User: The target is thymidine kinase.

Target sequence: MFLENTVNHKEQFGWIEVICGSMFSGKTEELIRRLKRAQFAKQKVEIFKPSVDIRYNEDMVVSHDANEIRSTPVPAAANIPILADGCDVVGIDEAQFFDDEIVRVCNDLANKGIRVIVAGLDMDFKGNPFGPMPNLMATAEYVTKVHAICTRTGNLAQFSYRKAASDALVLLGETENYEPLSRAAYYKAMRSEKSQSTNTNKMEQLDFNSEDSNA

Starting minibinder: MATLKELVEKSFMRALYIIDMYYNGNLKEFLKDLRKGLFPGAFSPFKGYSDEELEEAYQQEKEKLEAQ

Computed backbone of the complex, before any changes:
């Protein structure tokens, strides 16, 4: 790894790292992993996320296996610099939900010597670029694309497929409306959806993979 | 000035994901929080519209999506 070279000790610039990929790809887990290593190295770390749900995200910071870091919900990207004063490392989760100012904010933080780590969805379920993510990926020094496992083929998944409206059981805080798919599975599903006006087996598209996970 | 339709179109994909992920598909609950100013940076232009106007505009975008 060639990250040890420091060219100018008097110019303390940071940088931007982007973690991108589909839903279910583990972007937040990778963000937390990097931030925990920074905390272990005695750096001051803060995580920000957009204020998108006061019912399920109020003061609750829950991660897998006690990898907890408290995140701060903010209503706009412009709030981050004010709250990040004195930080060595800034994490930003769910960046696709921020306004376009997030790109300028990340650059300003990096120019002030802060390491910025951004996680977000690179594409929406239609396969189009999602909000500010393309511009974040273009300006970042480092981009890591993480993948889920396609639920239909077992191959790497880069698409978030949105299932048709249905009577599916939906648990609070779960995203059963979405399914990670490989390229081949995604476009096959999109073609099948167009011809589905006569299909009576729509309930088979309601994924109950909990039984498969037990195998 | 941007029309309501244009403002909703610009925000629709973000709103749909938020509604799916955090509001269990409940557009009305999302709109209540939107009007409380919980998303002022991303959705602030909606200040002059009623709940019914916003709900209808978002439903129209959803119908457009389903027709694709």
């Amino acid at each position: 790894m060639f990250l040890e070279n420091t060219v100018n000790h008097k110019e303390q610039f940071g940088w931007i790292e982007v973690i991108c990929g589909s839903m279910f790809s583990g972007k937040t887990e990778e963000l937390i992993r990097r931030l925990k290593r920074a905390q272990f190295a005695k750096q001051k770390v803060e995580i920000f996320k957009p204020s998108v749900d006061i019912r399920y995200n109020e003061d609750m910071v829950v991660s897998h296996d006690a990898n907890e870091i408290r995140s701060t919900p903010v209503p706009a990207a412009a709030n981050i610099p004010i709250l990040a004063d004195g930080c060595d490392v800034v994490g930003i989760d769910e960046a696709q939900f921020f306004d376009d100012e997030i790109v300028r904010v990340c650059n300003d933080l990096a120019n002030k010597g802060i390491r910025v780590i951004v996680a977000g969805l690179d594409m929406d379920f239609k396969g189009n670029p999602f909000g500010p993510m393309p511009n974040l990926m273009a300006t970042a020094e480092y981009v890591t694309k993480v993948h889920a496992i396609c639920t239909r083929t077992g191959n790497l998944a880069q698409f978030s497929y949105r299932k048709a409206a249905s009577d599916a059981l939906v648990l609070l805080g779960e995203t059963e409306n979405y399914e990670p798919l490989s390229r081949a599975a995604y476009y096959k599903a999109m073609r099948s959806e167009k011809s589905q006006s006569t299909n009576t087996n729509k309930m088979e598209q309601l994924d109950f993979n909990s039984e498969d996970s037990n195998a | 000035m941007a029309t309501l339709k244009e403002l909703v179109e610009k925000s629709f994909m973000r709103a749909l994901y938020i509604i799916d992920m955090y509001y269990n598909g409940n557009l009305k609950e999302f709109l209540k929080d939107l009007r409380k100013g919980l998303f002022p940076g991303a959705f602030s232009p909606f200040k002059g519209y009623s709940d019914e106007e916003l709900e209808e505009a978002y439903q129209q975008e959803k119908e457009k999506l389903e027709a694709q």

Advisor: All structures and outcomes here are computed predictions, not measurements.

User: In the binder, Asp33 grazes target Ile54, while Glu61 and Glu66 make no steady contact. What does D33E/E61Q/E66H do?

Advisor: It is predicted to be helpful and becomes the best design so far. Glu33 packs against target Ile54, probably thanks to its longer reach, and His66 grazes target Ala165. No single mutation can be credited.

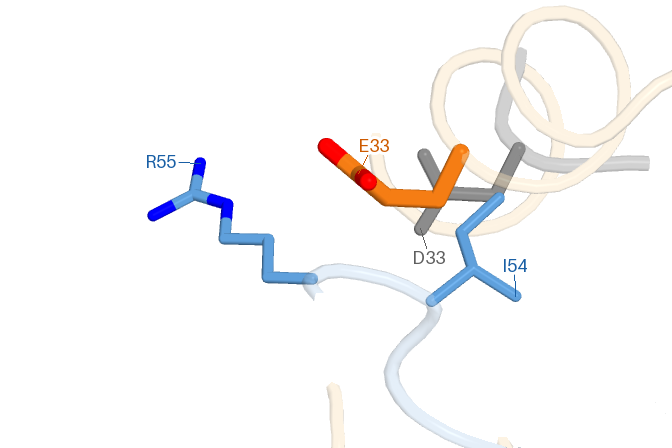
D33E beside target Ile54 and Arg55, with the old side chain gray, the new one orange and target residues blue. In every panel, a dashed line is a polar contact in that particular model; only those that persist from model to model count as bonds in the text.

User: And M21F/Y23F/L65D? Met21 rests on target Met23 and Phe97, Tyr23 brushes target Val52 to Ile54, and Leu65 touches target Phe125.

Advisor: That is a predicted loss. Phe21 additionally reaches target Glu174 and Tyr178, and Asp65 forms a salt bridge with target Lys126, but Phe23 has no steady contact. Losing the tyrosine hydroxyl or crowding position 21 may outweigh those additions.

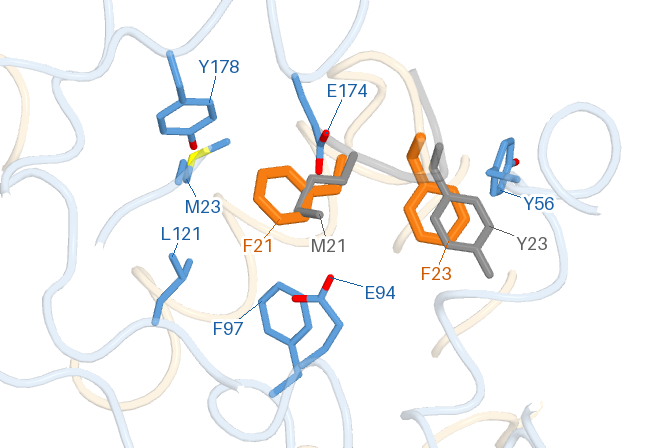
M21F and Y23F, with target Met23, Phe97, Glu174 and Tyr178.

User: What about L16M/I18V/E29H? Leu16 lies against target Phe125 and Arg162, Ile18 against target Val52 and Phe97, and Glu29 just reaches target Arg55.

Advisor: The mutant is predicted to destabilize the complex severely, leaving no reliable binding position. Shorter valine and more flexible methionine may fit those hydrophobic contacts less snugly.

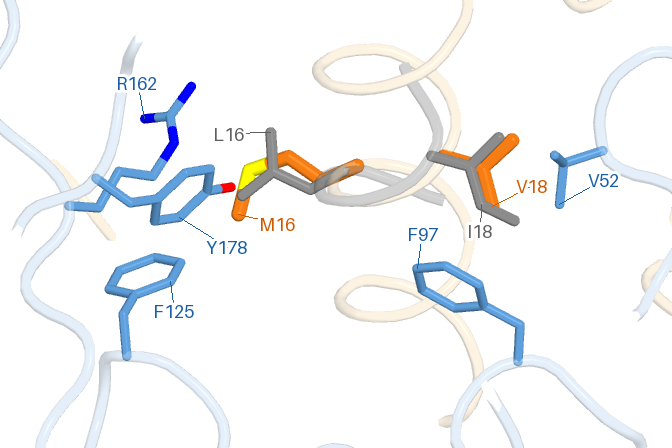
I18V and L16M overlaid on the earlier pose, with target Val52, Phe97, Phe125 and Arg162.

User: How does I18M/P40V/A42Q fare? Ile18 contacts target Val52 and Phe97, Pro40 target Pro75, and Ala42 target Asp99.

Advisor: It is predicted to be harmful. Met18 and Val40 keep the same partners, and Gln42 hydrogen-bonds to the backbone of target Phe97, so the contacts do not explain the loss.

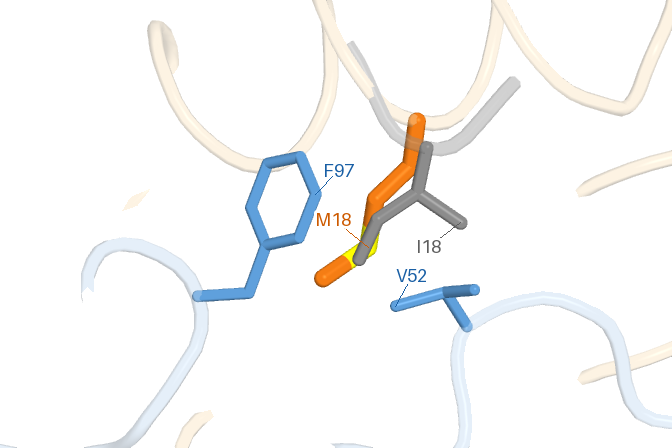
I18M beside target Val52 and Phe97.

User: Consider R14Y/D20Y/L34K. Arg14 lies on target Phe97, and Leu34 has no steady partner. Asp20 salt-bridges target Arg162, hydrogen-bonds to target Tyr178 and touches target Asn177.

Advisor: A large loss is predicted, with no dependable pose. Tyrosine lacks the charge for Asp20's salt bridge, which is one plausible cause.

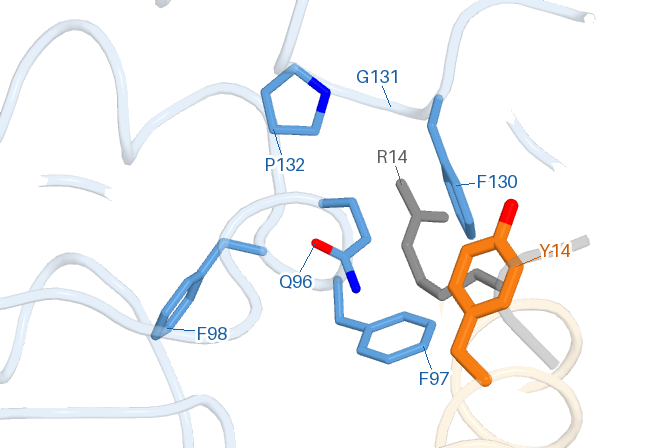
R14Y near target Gln96, Phe97 and Phe130.

User: What happens with L38A/P40E/L65D? Leu38 makes no steady contact, Pro40 sits on target Pro75, and Leu65 on target Phe125.

Advisor: This is predicted to stabilize the complex and becomes the best design so far. Asp65 pairs with target Lys126, Ala38 brushes the target's Ser51 loop, and Glu40 makes a backbone hydrogen bond with target Pro75. Proline lacks an amide hydrogen, so replacing it may permit that bond. L65D also appeared in a losing mutant, so the accompanying mutations matter.

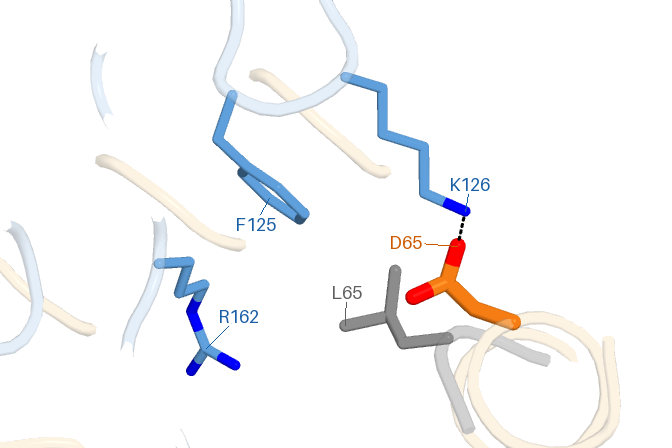
L65D with target Phe125, Lys126 and Arg162.

User: And L16I/Y22R/D65E? Leu16 touches target Phe125 and Arg162, Tyr22 covers target Val52 and Phe97, and Asp65 pairs with target Lys126.

Advisor: The mutant is predicted to be very harmful and cannot be placed reliably. Arginine brings charge to a hydrophobic patch, probably a poor substitute for the ring.

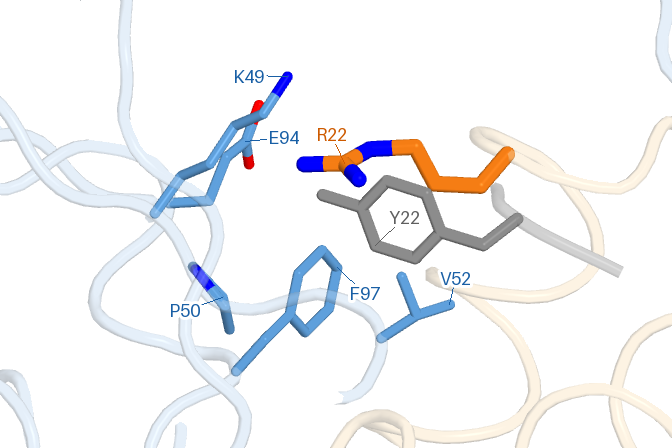
Y22R near target Lys49, Val52 and Phe97.

User: What about E33Q/F39W/E40A? Glu33 sits near the like-charged target Asp53, Phe39 contacts target Pro50, Val52 and Phe97, and Glu40 bonds to target Pro75 through its backbone.

Advisor: A predicted gain makes this the best design so far. Gln33 packs against target Asp53 and hydrogen-bonds to the backbone of target Ile54. Trp39 keeps the same partners with a larger ring, while Ala40 retains the backbone bond and rests on target Pro75. Less repulsion and fuller packing may both contribute.

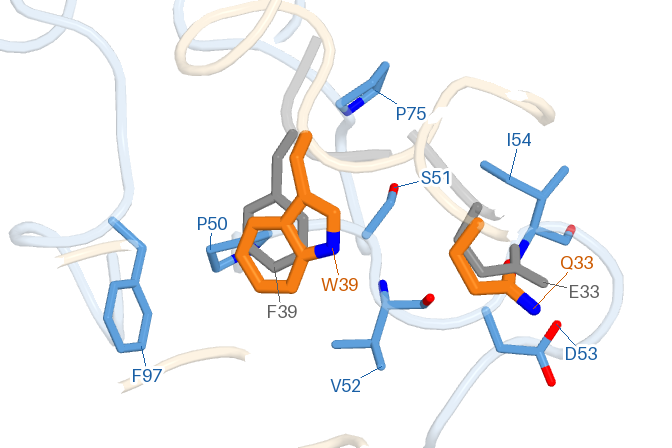
F39W and E33Q with target Pro50, Val52, Asp53, Ile54 and Phe97.

User: How about N24L/W39S/D65Q? Asn24 grazes target Glu174, Trp39 lies against target Pro50, Val52 and Phe97, and Asp65 pairs with target Lys126.

Advisor: It is predicted to be strongly destabilizing, and no trustworthy pose emerges. Serine likely leaves the ring's space empty, while neutral glutamine cannot form the salt bridge.

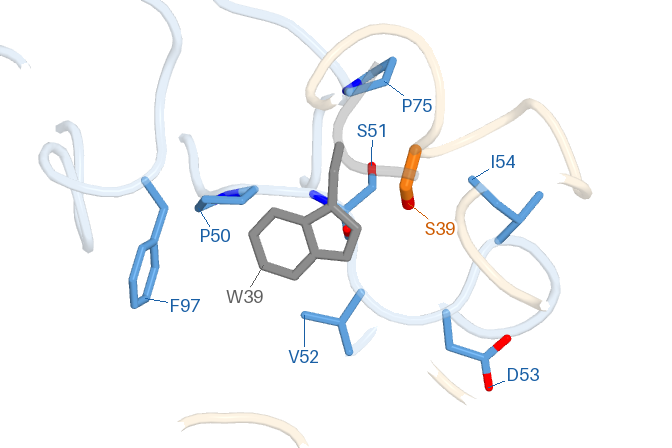
W39S overlaid on the earlier pose, with target Pro50, Val52 and Phe97.

User: And I18R/Y23F/Q33A? Ile18 touches target Phe97. Tyr23 and Gln33 hydrogen-bond to the backbones of target Val52 and Ile54, respectively.

Advisor: The predicted loss is large, and the binder's placement is uncertain. Neither phenylalanine nor alanine can make a side-chain hydrogen bond, so the hold on that target loop probably weakens.

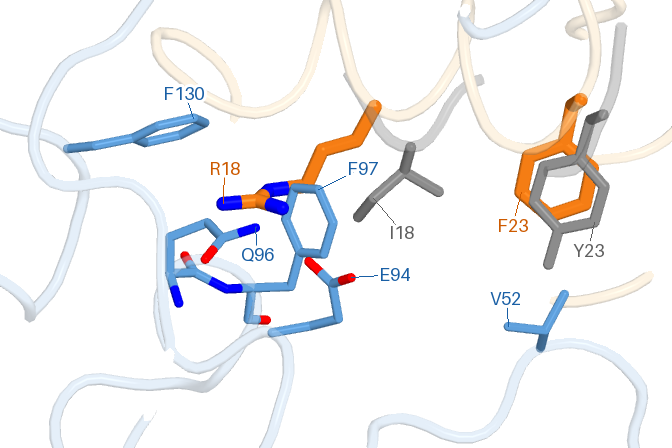
I18R and Y23F overlaid on the earlier pose, with target Val52 and Phe97.

User: What does Y23F/N24K/G41E do? Tyr23 bonds to target Val52, Asn24 brushes target Glu174, and Gly41 shares a backbone hydrogen bond with target Pro75.

Advisor: It is predicted to be highly harmful, with no credible pose. The hydroxyl is missing again, and glutamate may crowd a spot where glycine allows close backbone approach.

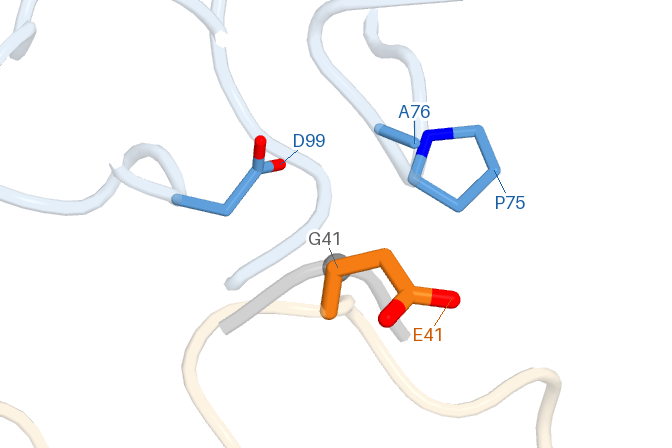
G41E near target Pro75, Ala76 and Asp99.

User: Consider L16R/M21F/G41Y. Leu16 contacts target Phe125 and Arg162, Met21 target Met23 and Phe97, and Gly41 the backbone of target Pro75.

Advisor: A large loss is predicted. Arg16 keeps its partners but puts positive charge beside target Arg162. Phe21 adds target Leu121 and Thr175, while Tyr41 trades the backbone bond for contact with target Ala76 and Asp99. Repulsion and the missing bond plausibly outweigh the added packing.

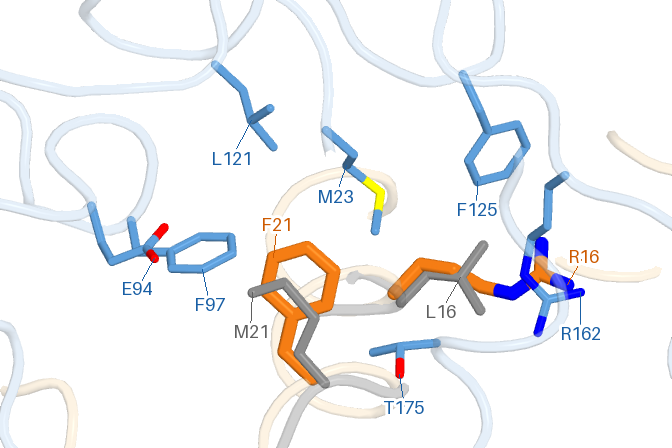
M21F and L16R with target Met23, Phe97, Phe125 and Arg162.

User: And Y22P/E55M/K62R? Tyr22 rests on target Val52 and Phe97, whereas Glu55 and Lys62 have no steady partners.

Advisor: This is predicted to destabilize the complex greatly, leaving its arrangement unresolved. Proline removes the aromatic ring and may distort the end of the binder's first helix.

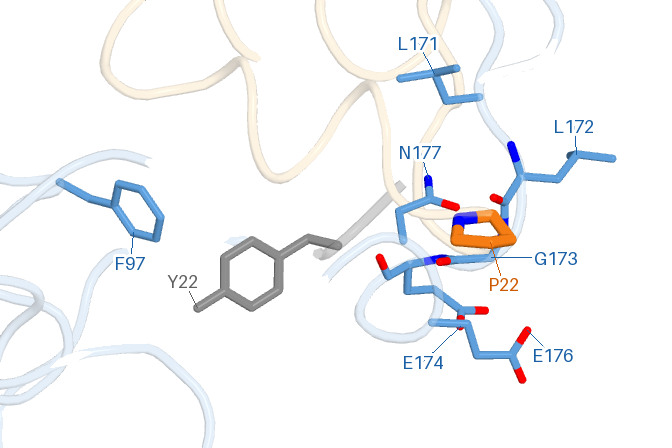
Y22P overlaid on the earlier pose, with target Phe97, Glu174 and Asn177.

User: What about L27E/W39L/Q68W? Of the old residues, only Trp39 steadily touches the target, at Pro50, Val52 and Phe97.

Advisor: It is predicted to be very harmful, and the binder shifts. Trp68 reaches target Phe125, Lys126 and Met190, but Leu39 only grazes target Ser51 and Pro75, and Gln33 loses its hydrogen bond. Leucine may be too small to anchor this loop.

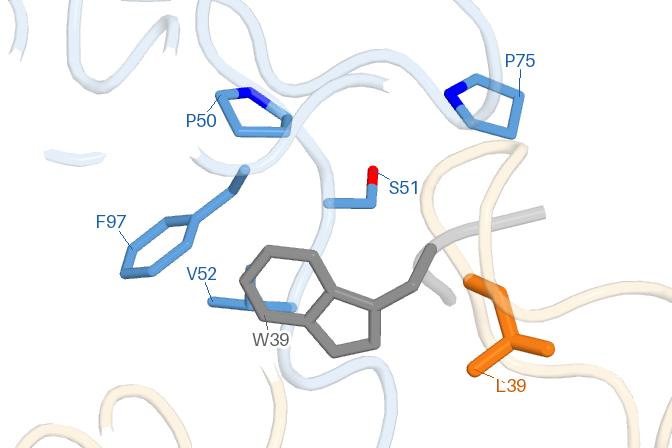
W39L with target Pro50, Ser51, Val52, Pro75 and Phe97.

User: How does M13L/D20F/K36Q fare? Met13 lies along target Asp124 to Lys126, Asp20 bonds to target Arg162 and Tyr178, and Lys36 touches target Ile54 near the like-charged Arg55.

Advisor: The result is a large predicted loss, without a reliable pose. Like tyrosine earlier, Phe20 cannot form the salt bridge, which may outweigh any relief of repulsion at position 36.

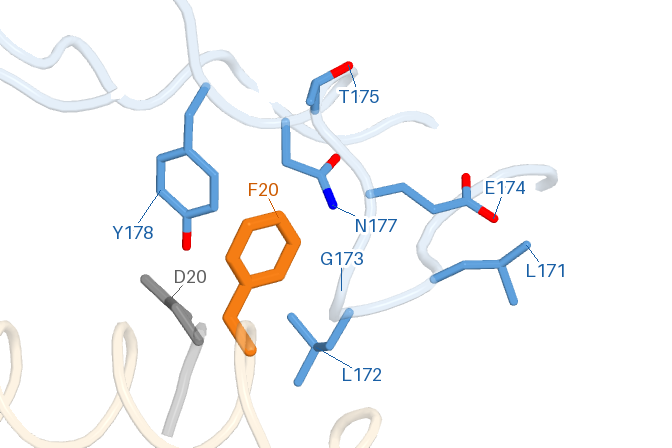
D20F near target Glu174, Asn177 and Tyr178.

User: And M13I/R14L/Q68M? Met13 contacts target Asp124 to Lys126, and Gln68 has no steady partner. Arg14 lies on target Phe97 and Phe130 and hydrogen-bonds to the backbone of target Phe98.

Advisor: The mutant is predicted to be severely harmful, with its position undetermined. Leucine cannot supply arginine's hydrogen bond, and branched isoleucine may lack methionine's reach.

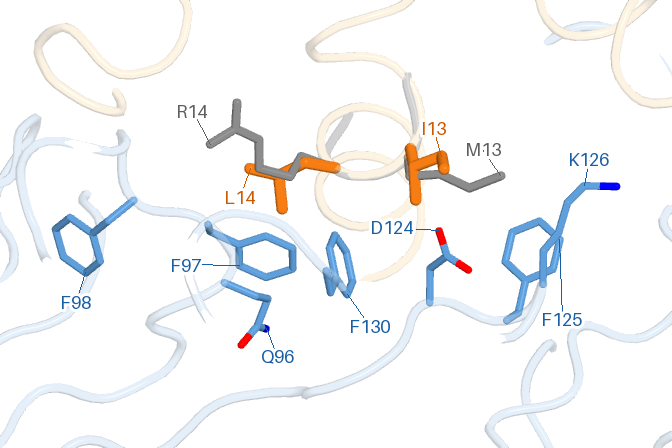
R14L and M13I overlaid on the earlier pose, with target Phe97, Phe98, Phe125 and Phe130.

User: What happens with Y23L/N24L/K36F? Tyr23 bonds to target Val52, Asn24 grazes target Glu174, and Lys36 rests on target Ile54.

Advisor: Strong destabilization is predicted, and no convincing pose remains. All the replacements are hydrophobic, and losing Tyr23's hydrogen bond is again a suspect.

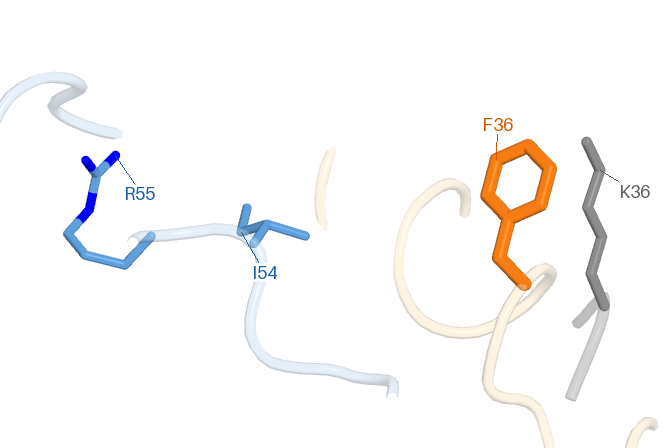
K36F beside target Ile54 and Arg55.

User: And Y23I/W39Y/D65Y? Tyr23 bonds to target Val52, Trp39 contacts target Pro50, Val52 and Phe97, and Asp65 pairs with target Lys126.

Advisor: This is a large predicted loss, with no dependable placement. Giving up both the hydrogen bond and the salt bridge may explain it, so tyrosine at 39 cannot be judged alone.

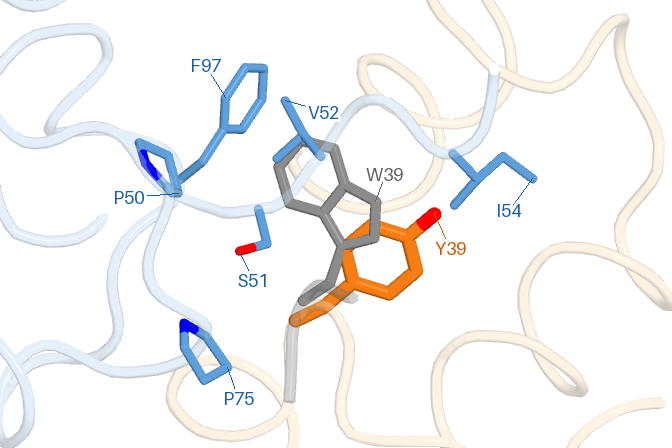
W39Y with target Pro50, Val52 and Phe97.

User: Which design is best overall?

Advisor: The E33Q/F39W/E40A mutant, a large predicted gain over the start. It carries D33Q/L38A/F39W/P40A/E61Q/L65D/E66H, and its interface is modelled with confidence.

Final sequence: MATLKELVEKSFMRALYIIDMYYNGNLKEFLKQLRKGAWAGAFSPFKGYSDEELEEAYQQQKEKDHAQ

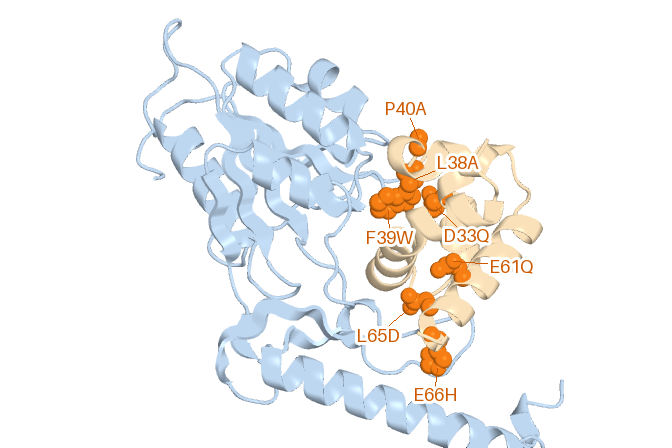
The whole final complex, with the target pale blue, the binder pale orange and side chains that differ from the start as orange spheres.

User: What does this target want from a binder?

Advisor: The predictions favor hydrophobic and aromatic packing around target Phe97 and Phe125, supplied by binder Met13, Leu16, Tyr17, Ile18, Met21, Tyr22 and Trp39. Tyr17, never mutated, lies against both rings and hydrogen-bonds to the backbone of target Phe125.

Around that core, they favor aspartates at binder positions 20 and 65, facing target Arg162 and Lys126. Binder Arg14, Tyr23 and Gln33 provide side chains that hydrogen-bond to target backbone, while small Ala40 and Gly41 sit close to target Pro75.

They disfavor like charges beside target Asp53 or Arg162, arginine at binder positions 18 or 22, nonaromatic residues at 39, bulk at 41 and loss of Tyr23's hydroxyl. Since every mutant combines several mutations, these individual preferences remain inferences.